Student: A valine stands exposed on one helix of this universal stress protein from Cytophagales, with a minibinder's leucine and phenylalanines gathered around it.

The target is MIKHVLIPTDFTVKSLQVVRYALEDAGTARLNILLFHMVDIPHSITDLLFFSKEQLRKKLINQDFKDACAVLRNKYASSVADLQCEIFYGCTAPVFENYVDARNIDLIMYNKSLALKRIDARSVEPYALIRHCRKPLLDISQTATRHEGQVDLFSILSGT

The starting binder is MSLRELLRLIEKFLARRSRRFADRVRRAIEEAPEEFSNPEEIYDRIFDRFWDLLLEEEEEEERR

The two are predicted to dock like this:
Amino acid sequence: MIKHVLIPTDFTVKSLQVVRYALEDAGTARLNILLFHMVDIPHSITDLLFFSKEQLRKKLINQDFKDACAVLRNKYASSVADLQCEIFYGCTAPVFENYVDARNIDLIMYNKSLALKRIDARSVEPYALIRHCRKPLLDISQTATRHEGQVDLFSILSGT
Amino acid sequence: MSLRELLRLIEKFLARRSRRFADRVRRAIEEAPEEFSNPEEIYDRIFDRFWDLLLEEEEEEERR
């Protein structure tokens, strides 16, 4: 059974700790993990003319982050179905809901205590939009360890 | 996943890193078999030490 998990990132190794938490708690599920970084799109025509999504991806998604993801795929090969990252362009609730729906997300997982690094002038902190999203949410900042009676990820994803 | 593949991935990563960081990671790799004989335990020890060192290095860069 494959479940789709959305996780915010600032393309740092520190932000990948949420991915580790998800994969360690997957149980018998296999996870399709999508990491996203939220960027506001320019609204003026002049700014849009000089805006390049390709150049922004190249600037923000560094090789150390990609290599760290490869190491995670190796460690959690039995639990990870896919691990990908992308930049989400937008900062409004309707646009975010459409993004989440289009990717068939089953759960949004995040650590509210993690101060996401502002890696671009247009970077947007996603927590307000995540908080109001209609998908199941899991904030791991309030979770101590796996053995403290925590409901496993599979139960949450089952919607019971 | 195999220990051989983990070590291959780590070495490719270290080729782009400072000698100081690479030496710290390689020392951790050498120490794991001294503590464990089970390949799975050795794998987990190496992964945990590598990951901790990545986090530490990243945190040091952010303080600059």
């Amino acid at each position: 059974m494959i479940k789709h998990v959305l996780i915010p990132t600032d393309f740092t190794v520190k932000s990948l700790q949420v991915v580790r938490y998800a994969l360690e708690d997957a149980g018998t599920a296999r996870l399709n993990i999508l990491l996203f970084h939220m960027v506001d799109i320019p609204h003026s025509i002049t700014d849009l003319l000089f805006f390049s999504k390709e150049q922004l991806r190249k600037k923000l998604i560094n090789q150390d982050f990609k290599d760290a993801c490869a190491v995670l795929r190796n460690k959690y090969a039995s639990s990870v179905a896919d691990l990908q990252c992308e930049i989400f362009y937008g900062c409004t609730a309707p646009v975010f809901e459409n993004y989440v729906d289009a990717r068939n997300i089953d759960l949004i997982m995040y650590n509210k205590s993690l101060a996401l690094k502002r890696i671009d002038a247009r970077s947007v902190e996603p927590y307000a939009l995540i908080r109001h999203c209609r998908k199941p949410l899991l904030d791991i900042s309030q979770t101590a360890t796996r053995h403290e009676g925590q409901v496993d990820l599979f139960s949450i994803l089952s919607g019971t | 996943m195999s220990l051989r593949e983990l070590l291959r991935l780590i070495e490719k990563f270290l080729a782009r890193r400072s000698r100081r960081f690479a030496d710290r990671v390689r020392r951790a790799i050498e120490e794991a078999p001294e503590e464990f004989s089970n390949p799975e335990e050795i794998y987990d020890r190496i992964f945990d030490r590598f990951w901790d060192l990545l986090l530490e290095e990243e945190e040091e860069e952010e303080r600059r």

Tutor: That is target Val71, in a greasy patch bordered by charged residues. All structures and binding effects here are computed estimates, untested by experiment.

Student: What about L6E/F50A? In the binder's first helix, Leu6 grazes target Val71 and Asn74; in its third, Phe50 rests on Val71.

Tutor: A large drop in affinity is expected. Neither replacement holds a contact, and binder Leu9 loses its partners too. Stripping hydrophobic cover from Val71 probably costs much of this.

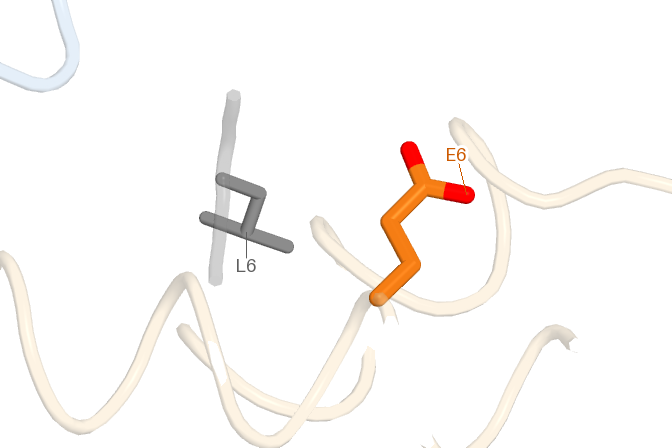
L6E, with no target residue near enough to draw; close-ups show old side chains in gray, new in orange and target residues in blue. Dashes in these pictures mark polar contacts in a single prediction; a bond that most other predictions lack is treated as absent in the text.

Student: And M1Y/E62L? Terminal Met1 brushes target Asn74 and Ala77, while Glu62, ending the third helix, forms a salt bridge with target Lys14.

Tutor: Expected affinity is about unchanged. Tyr1 leans on target Lys75, and Leu62 skims target Lys117. The bridge may be dispensable, or its loss offset.

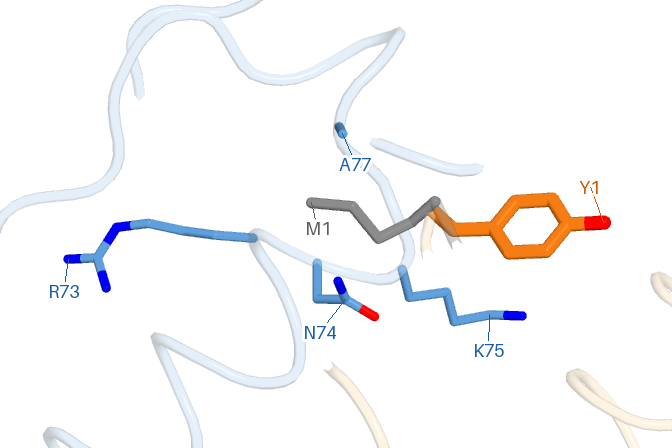
M1Y beside target Asn74, Lys75 and Ala77.

Student: Y43I/F47V alters the third helix. Tyr43 hydrogen-bonds to target Asn74 and the Lys75 backbone; Phe47 nestles among target Arg20, Val71, Leu72 and Lys75.

Tutor: This is expected to reduce affinity sharply, and the binder cannot be placed reliably. Short, branched side chains likely lack the rings' reach.

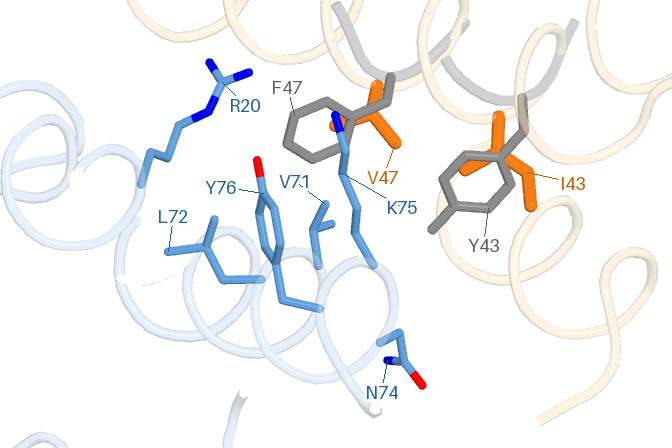
Y43I/F47V with target Arg20, Val71, Asn74 and Lys75.

Student: R17N/E62W? Binder Arg17, in the first helix, pairs with target Asp64, and Glu62 with target Lys14.

Tutor: Expected affinity falls steeply, leaving the binding arrangement uncertain. Both charge pairs are removed; since Glu62 was replaced harmlessly alongside M1Y, I suspect Asn17 or the tryptophan's bulk.

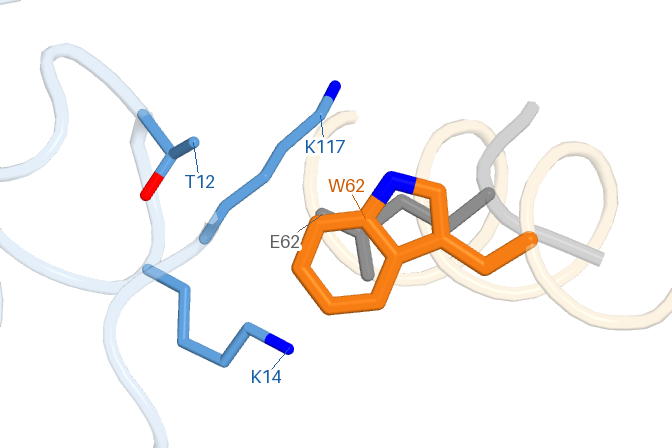
E62W, overlaid on the earlier pose, near target Thr12, Lys14 and Lys117.

Student: M1L/W51F? Met1 has only glancing contacts, while binder Trp51, midway along the third helix, covers target Val13, Leu16, Arg20, Ala68 and Leu72 and hydrogen-bonds to Gln17.

Tutor: The pair is expected to reduce affinity greatly. Leu1 has no lasting partner. Phe51 meets the same surface without the hydrogen bond, and some first-helix contacts disappear. Tryptophan's larger ring and NH group plausibly both matter.

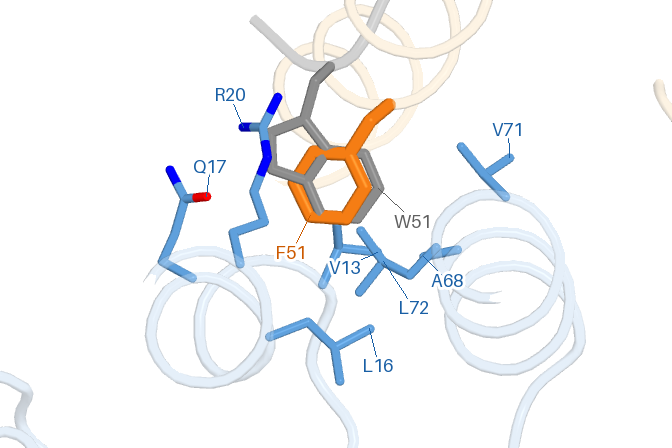
W51F among target Val13, Leu16, Gln17, Arg20, Ala68 and Leu72.

Student: F47Y/E62L changes the ring beside target Leu72 and the partner of target Lys14.

Tutor: A severe loss of affinity is expected, with no dependable model of the complex. E62L was tolerated with M1Y, so the added hydroxyl is the likelier problem.

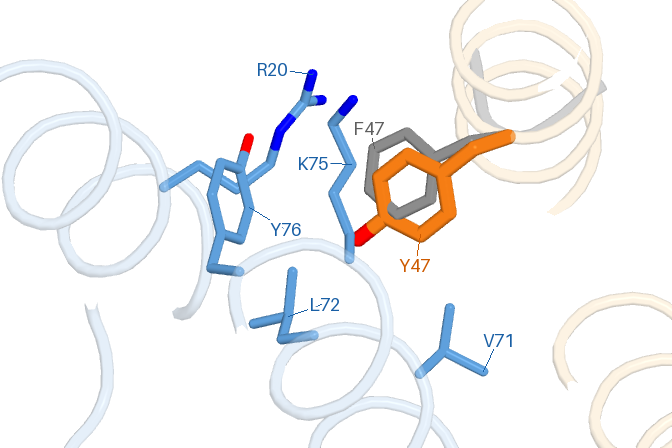
F47Y, overlaid on the earlier pose, with target Arg20, Val71, Leu72 and Lys75.

Student: M1Q/L14A? Met1 lightly meets target Asn74 and Ala77; binder Leu14, in the first helix, has no stable target partner.

Tutor: This is expected to enhance affinity, making it the best design so far, so both substitutions carry forward. Gln1 remains peripheral and Ala14 makes no steady contact. Binder Phe13 gains target Ala68, and Trp51 gains Val71. The helices may settle differently, though the contacts single out neither substitution.

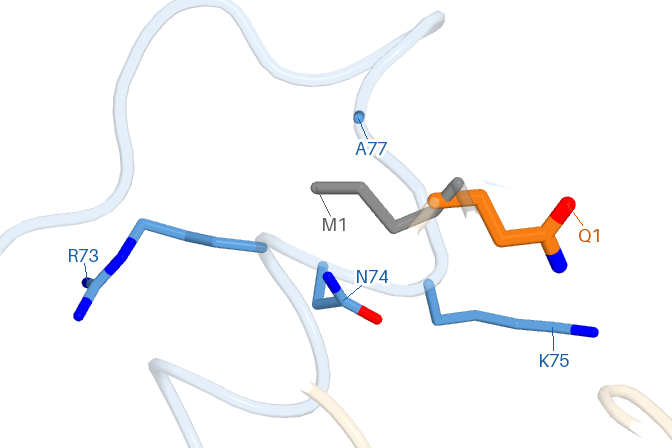
M1Q near target Asn74, Lys75 and Ala77.

Student: D48I/L54F? In the third helix, Asp48 now just brushes target Arg20, and Leu54 lies against target Val13.

Tutor: Expect much lower affinity. Ile48 finds no partner. Phe54 extends to target Asp64 and Ala68, while binder Phe13 loses Ala68 and Trp51 loses its hydrogen bond. The added ring may crowd its neighbors.

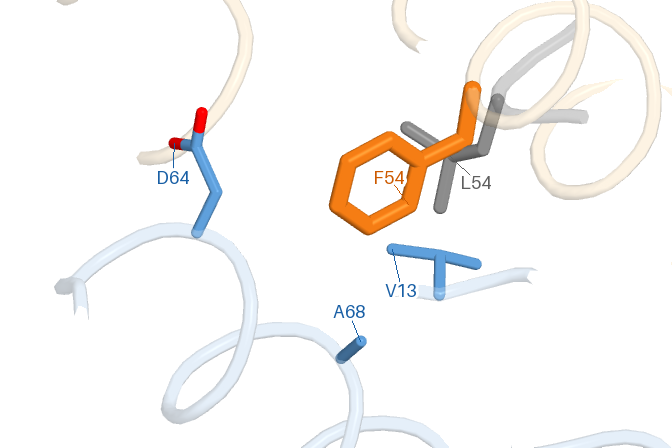
L54F with target Val13, Asp64 and Ala68.

Student: D44E/F47Y? Binder Asp44 pairs with target Lys75, one helical turn from Phe47 in its hollow.

Tutor: These are expected to reduce affinity. Glu44 preserves the salt bridge. Tyr47 hydrogen-bonds to target Arg20 but loses Leu72, suggesting that the hydroxyl draws the ring off the hydrophobic floor.

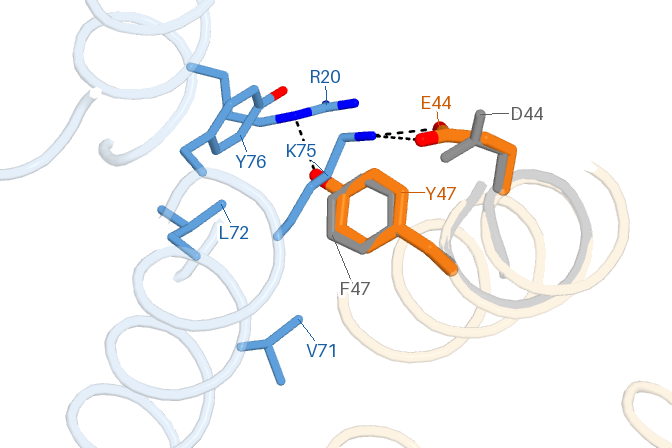
D44E/F47Y with target Arg20, Val71, Leu72 and Lys75.

Student: L9R/L55F? Binder Leu9 sits on target Ala70 and Val71; Leu55, in the third helix, on target Val13, Lys14 and Gln17.

Tutor: Expected affinity plunges, and the binder's position becomes unclear. Charge on a nonpolar patch or an oversized ring could be responsible.

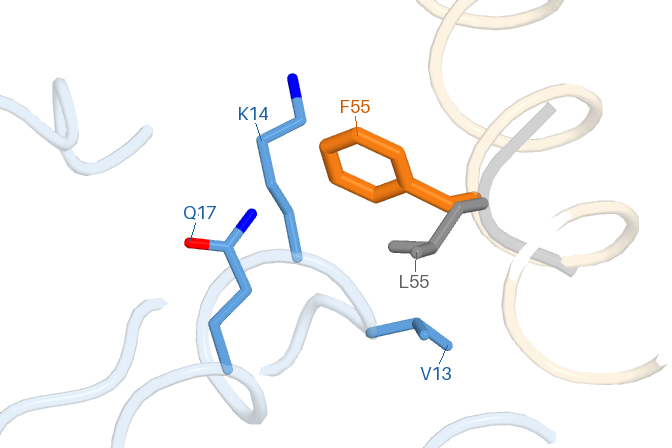
L55F beside target Val13, Lys14 and Gln17.

Student: R17E/Y43N? Arg17 bridges to target Asp64, and Tyr43 lies along target Asn74 and Lys75.

Tutor: This is expected to reduce affinity drastically, without a trustworthy docking arrangement. Glutamate would presumably repel Asp64, and asparagine may fall short of tyrosine's partners.

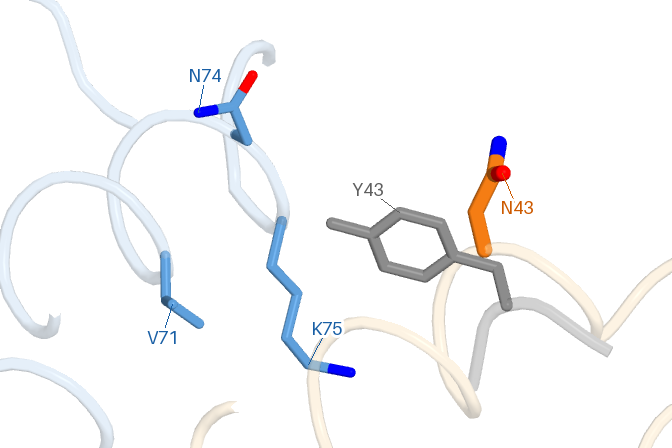
Y43N near target Val71, Asn74 and Lys75.

Student: R17K/D48E? Those binder residues, respectively, pair with target Asp64 and graze target Arg20.

Tutor: Enhanced affinity is expected, and both substitutions enter the new best design so far. Lys17 keeps the salt bridge and also nestles against Asp64. Glu48 bridges to Arg20, probably through its extra length, despite approaching negatively charged target Glu24. Binder Glu62 also picks up target Lys117.

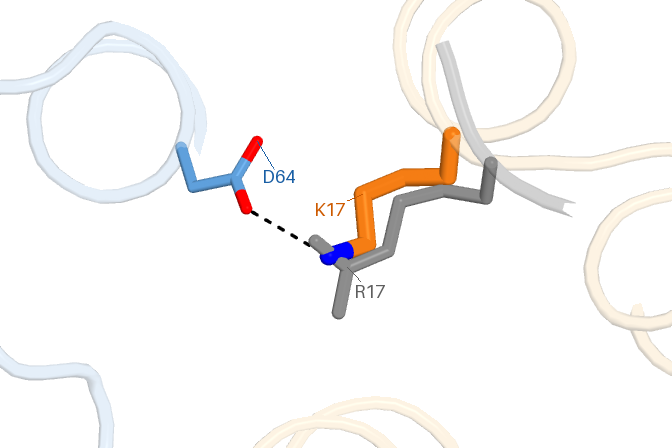
R17K beside target Asp64.

Student: K17R/Y43K? Lys17 hugs target Asp64, while Tyr43 lies against target Lys75 and bonds to its backbone and Asn74.

Tutor: Expected affinity declines. Arg17 retains only the salt bridge. Lys43 bonds to Asn74 but loses Lys75, so polar bonding seemingly cannot replace the ring, though the reversion may contribute.

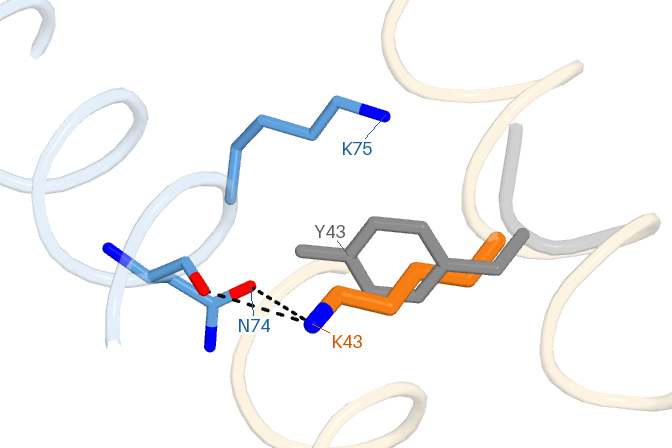
Y43K with target Asn74 and Lys75.

Student: F13M/E48Y? Binder Phe13 covers target Asp64, Asp67 and Ala68; Glu48 pairs with target Arg20.

Tutor: No appreciable change in affinity is expected, so neither is kept. Met13 still meets Asp67 and Ala68, Tyr48 lies against Arg20, and binder Lys12 bridges to Asp67. Gains and losses may balance.

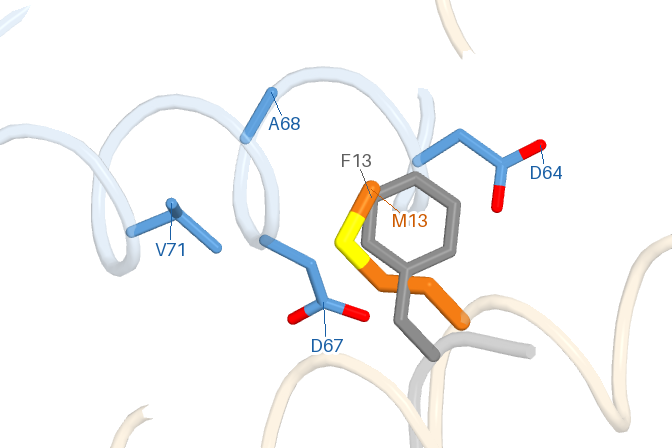
F13M with target Asp64, Asp67, Ala68 and Val71.

Student: K17R/F47V? Lys17 contacts target Asp64, and Phe47 spans target Arg20, Val71, Leu72 and Lys75.

Tutor: That is expected to reduce affinity heavily. Arg17 still bridges, but Val47 touches only Lys75. Since earlier leading designs carried Arg17, the vacated hollow is the likelier cause.

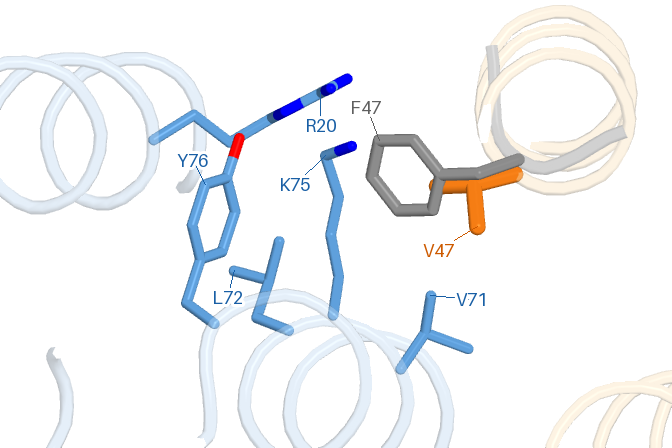
F47V with target Arg20, Val71, Leu72 and Lys75.

Student: Q1N/F47Q? Gln1 skims target Asn74, Lys75 and Ala77, while Phe47 occupies that same hollow.

Tutor: Far weaker affinity is expected, and no convincing placement emerges. A polar amide probably suits target Val71 and Leu72 poorly.

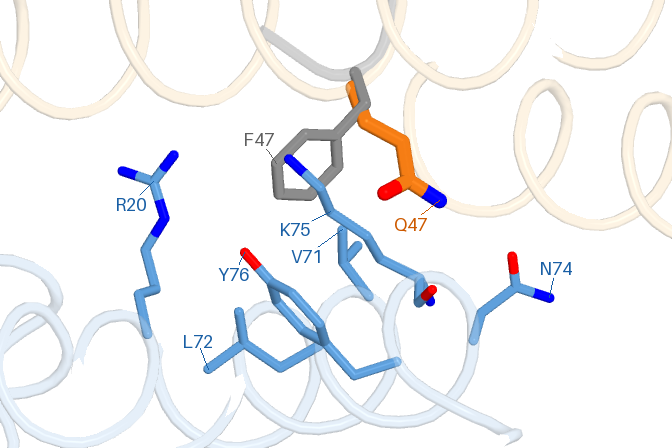
F47Q with target Arg20, Val71, Leu72 and Lys75.

Student: L6A/E58D? Leu6 grazes target Val71 and Asn74. Glu58, late in the third helix, touches target Thr12 and Val13 and hydrogen-bonds to the Val13 and Lys14 backbone.

Tutor: Expected affinity drops substantially. Ala6 only brushes Asn74. Asp58 loses the backbone bonds and sits near target Asp64, a like charge. Glutamate's reach probably lets it cap the exposed NH groups starting that target helix, although the smaller Ala6 may also hurt.

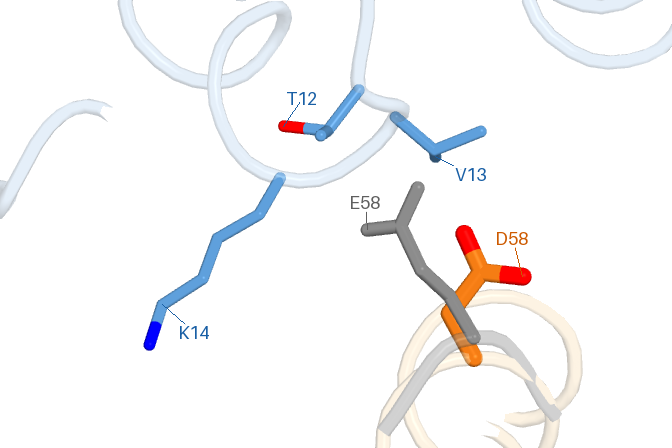
E58D beside target Thr12, Val13 and Lys14.

Student: Which design comes out best overall?

Tutor: The one carrying M1Q/L14A/R17K/D48E, with higher expected affinity than the start: QSLRELLRLIEKFAARKSRRFADRVRRAIEEAPEEFSNPEEIYDRIFERFWDLLLEEEEEEERR

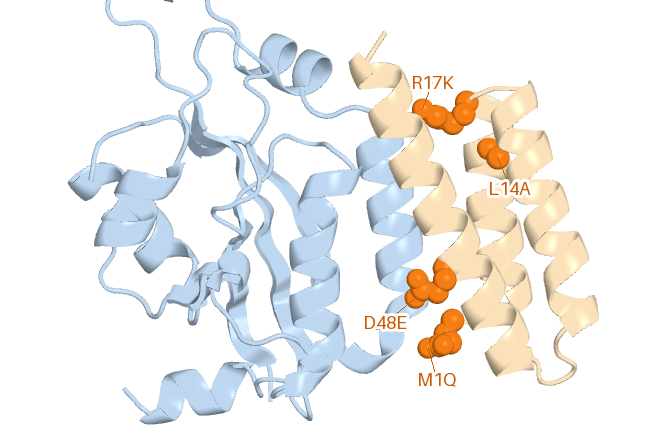
The final complex, with the target pale blue, the binder pale orange and side chains differing from the start as orange spheres.

Student: So what does this target want?

Tutor: The predictions favor an aromatic center on the binder: Phe47 against target Val71 and Leu72, Trp51 across Val13, Leu16 and Ala68, and Tyr43 along Asn74 and Lys75. They favor hydrophobic Leu9 and Phe50 over Val71, and modestly sized Leu54 and Leu55 beside Val13.

At the rim, they favor positive binder residues 16 and 17 facing target Asp64, acids at 44 and 48 facing Lys75 and Arg20, and Glu58 reaching the target backbone. Binder positions 1, 13, 48 and 62 tolerate some alternatives.

Avoid shrinking the central rings, adding polarity at 47, enlarging the leucines beside Val13, removing the positive charge at 17 or shortening Glu58. Because substitutions came in pairs, each preference remains an inference.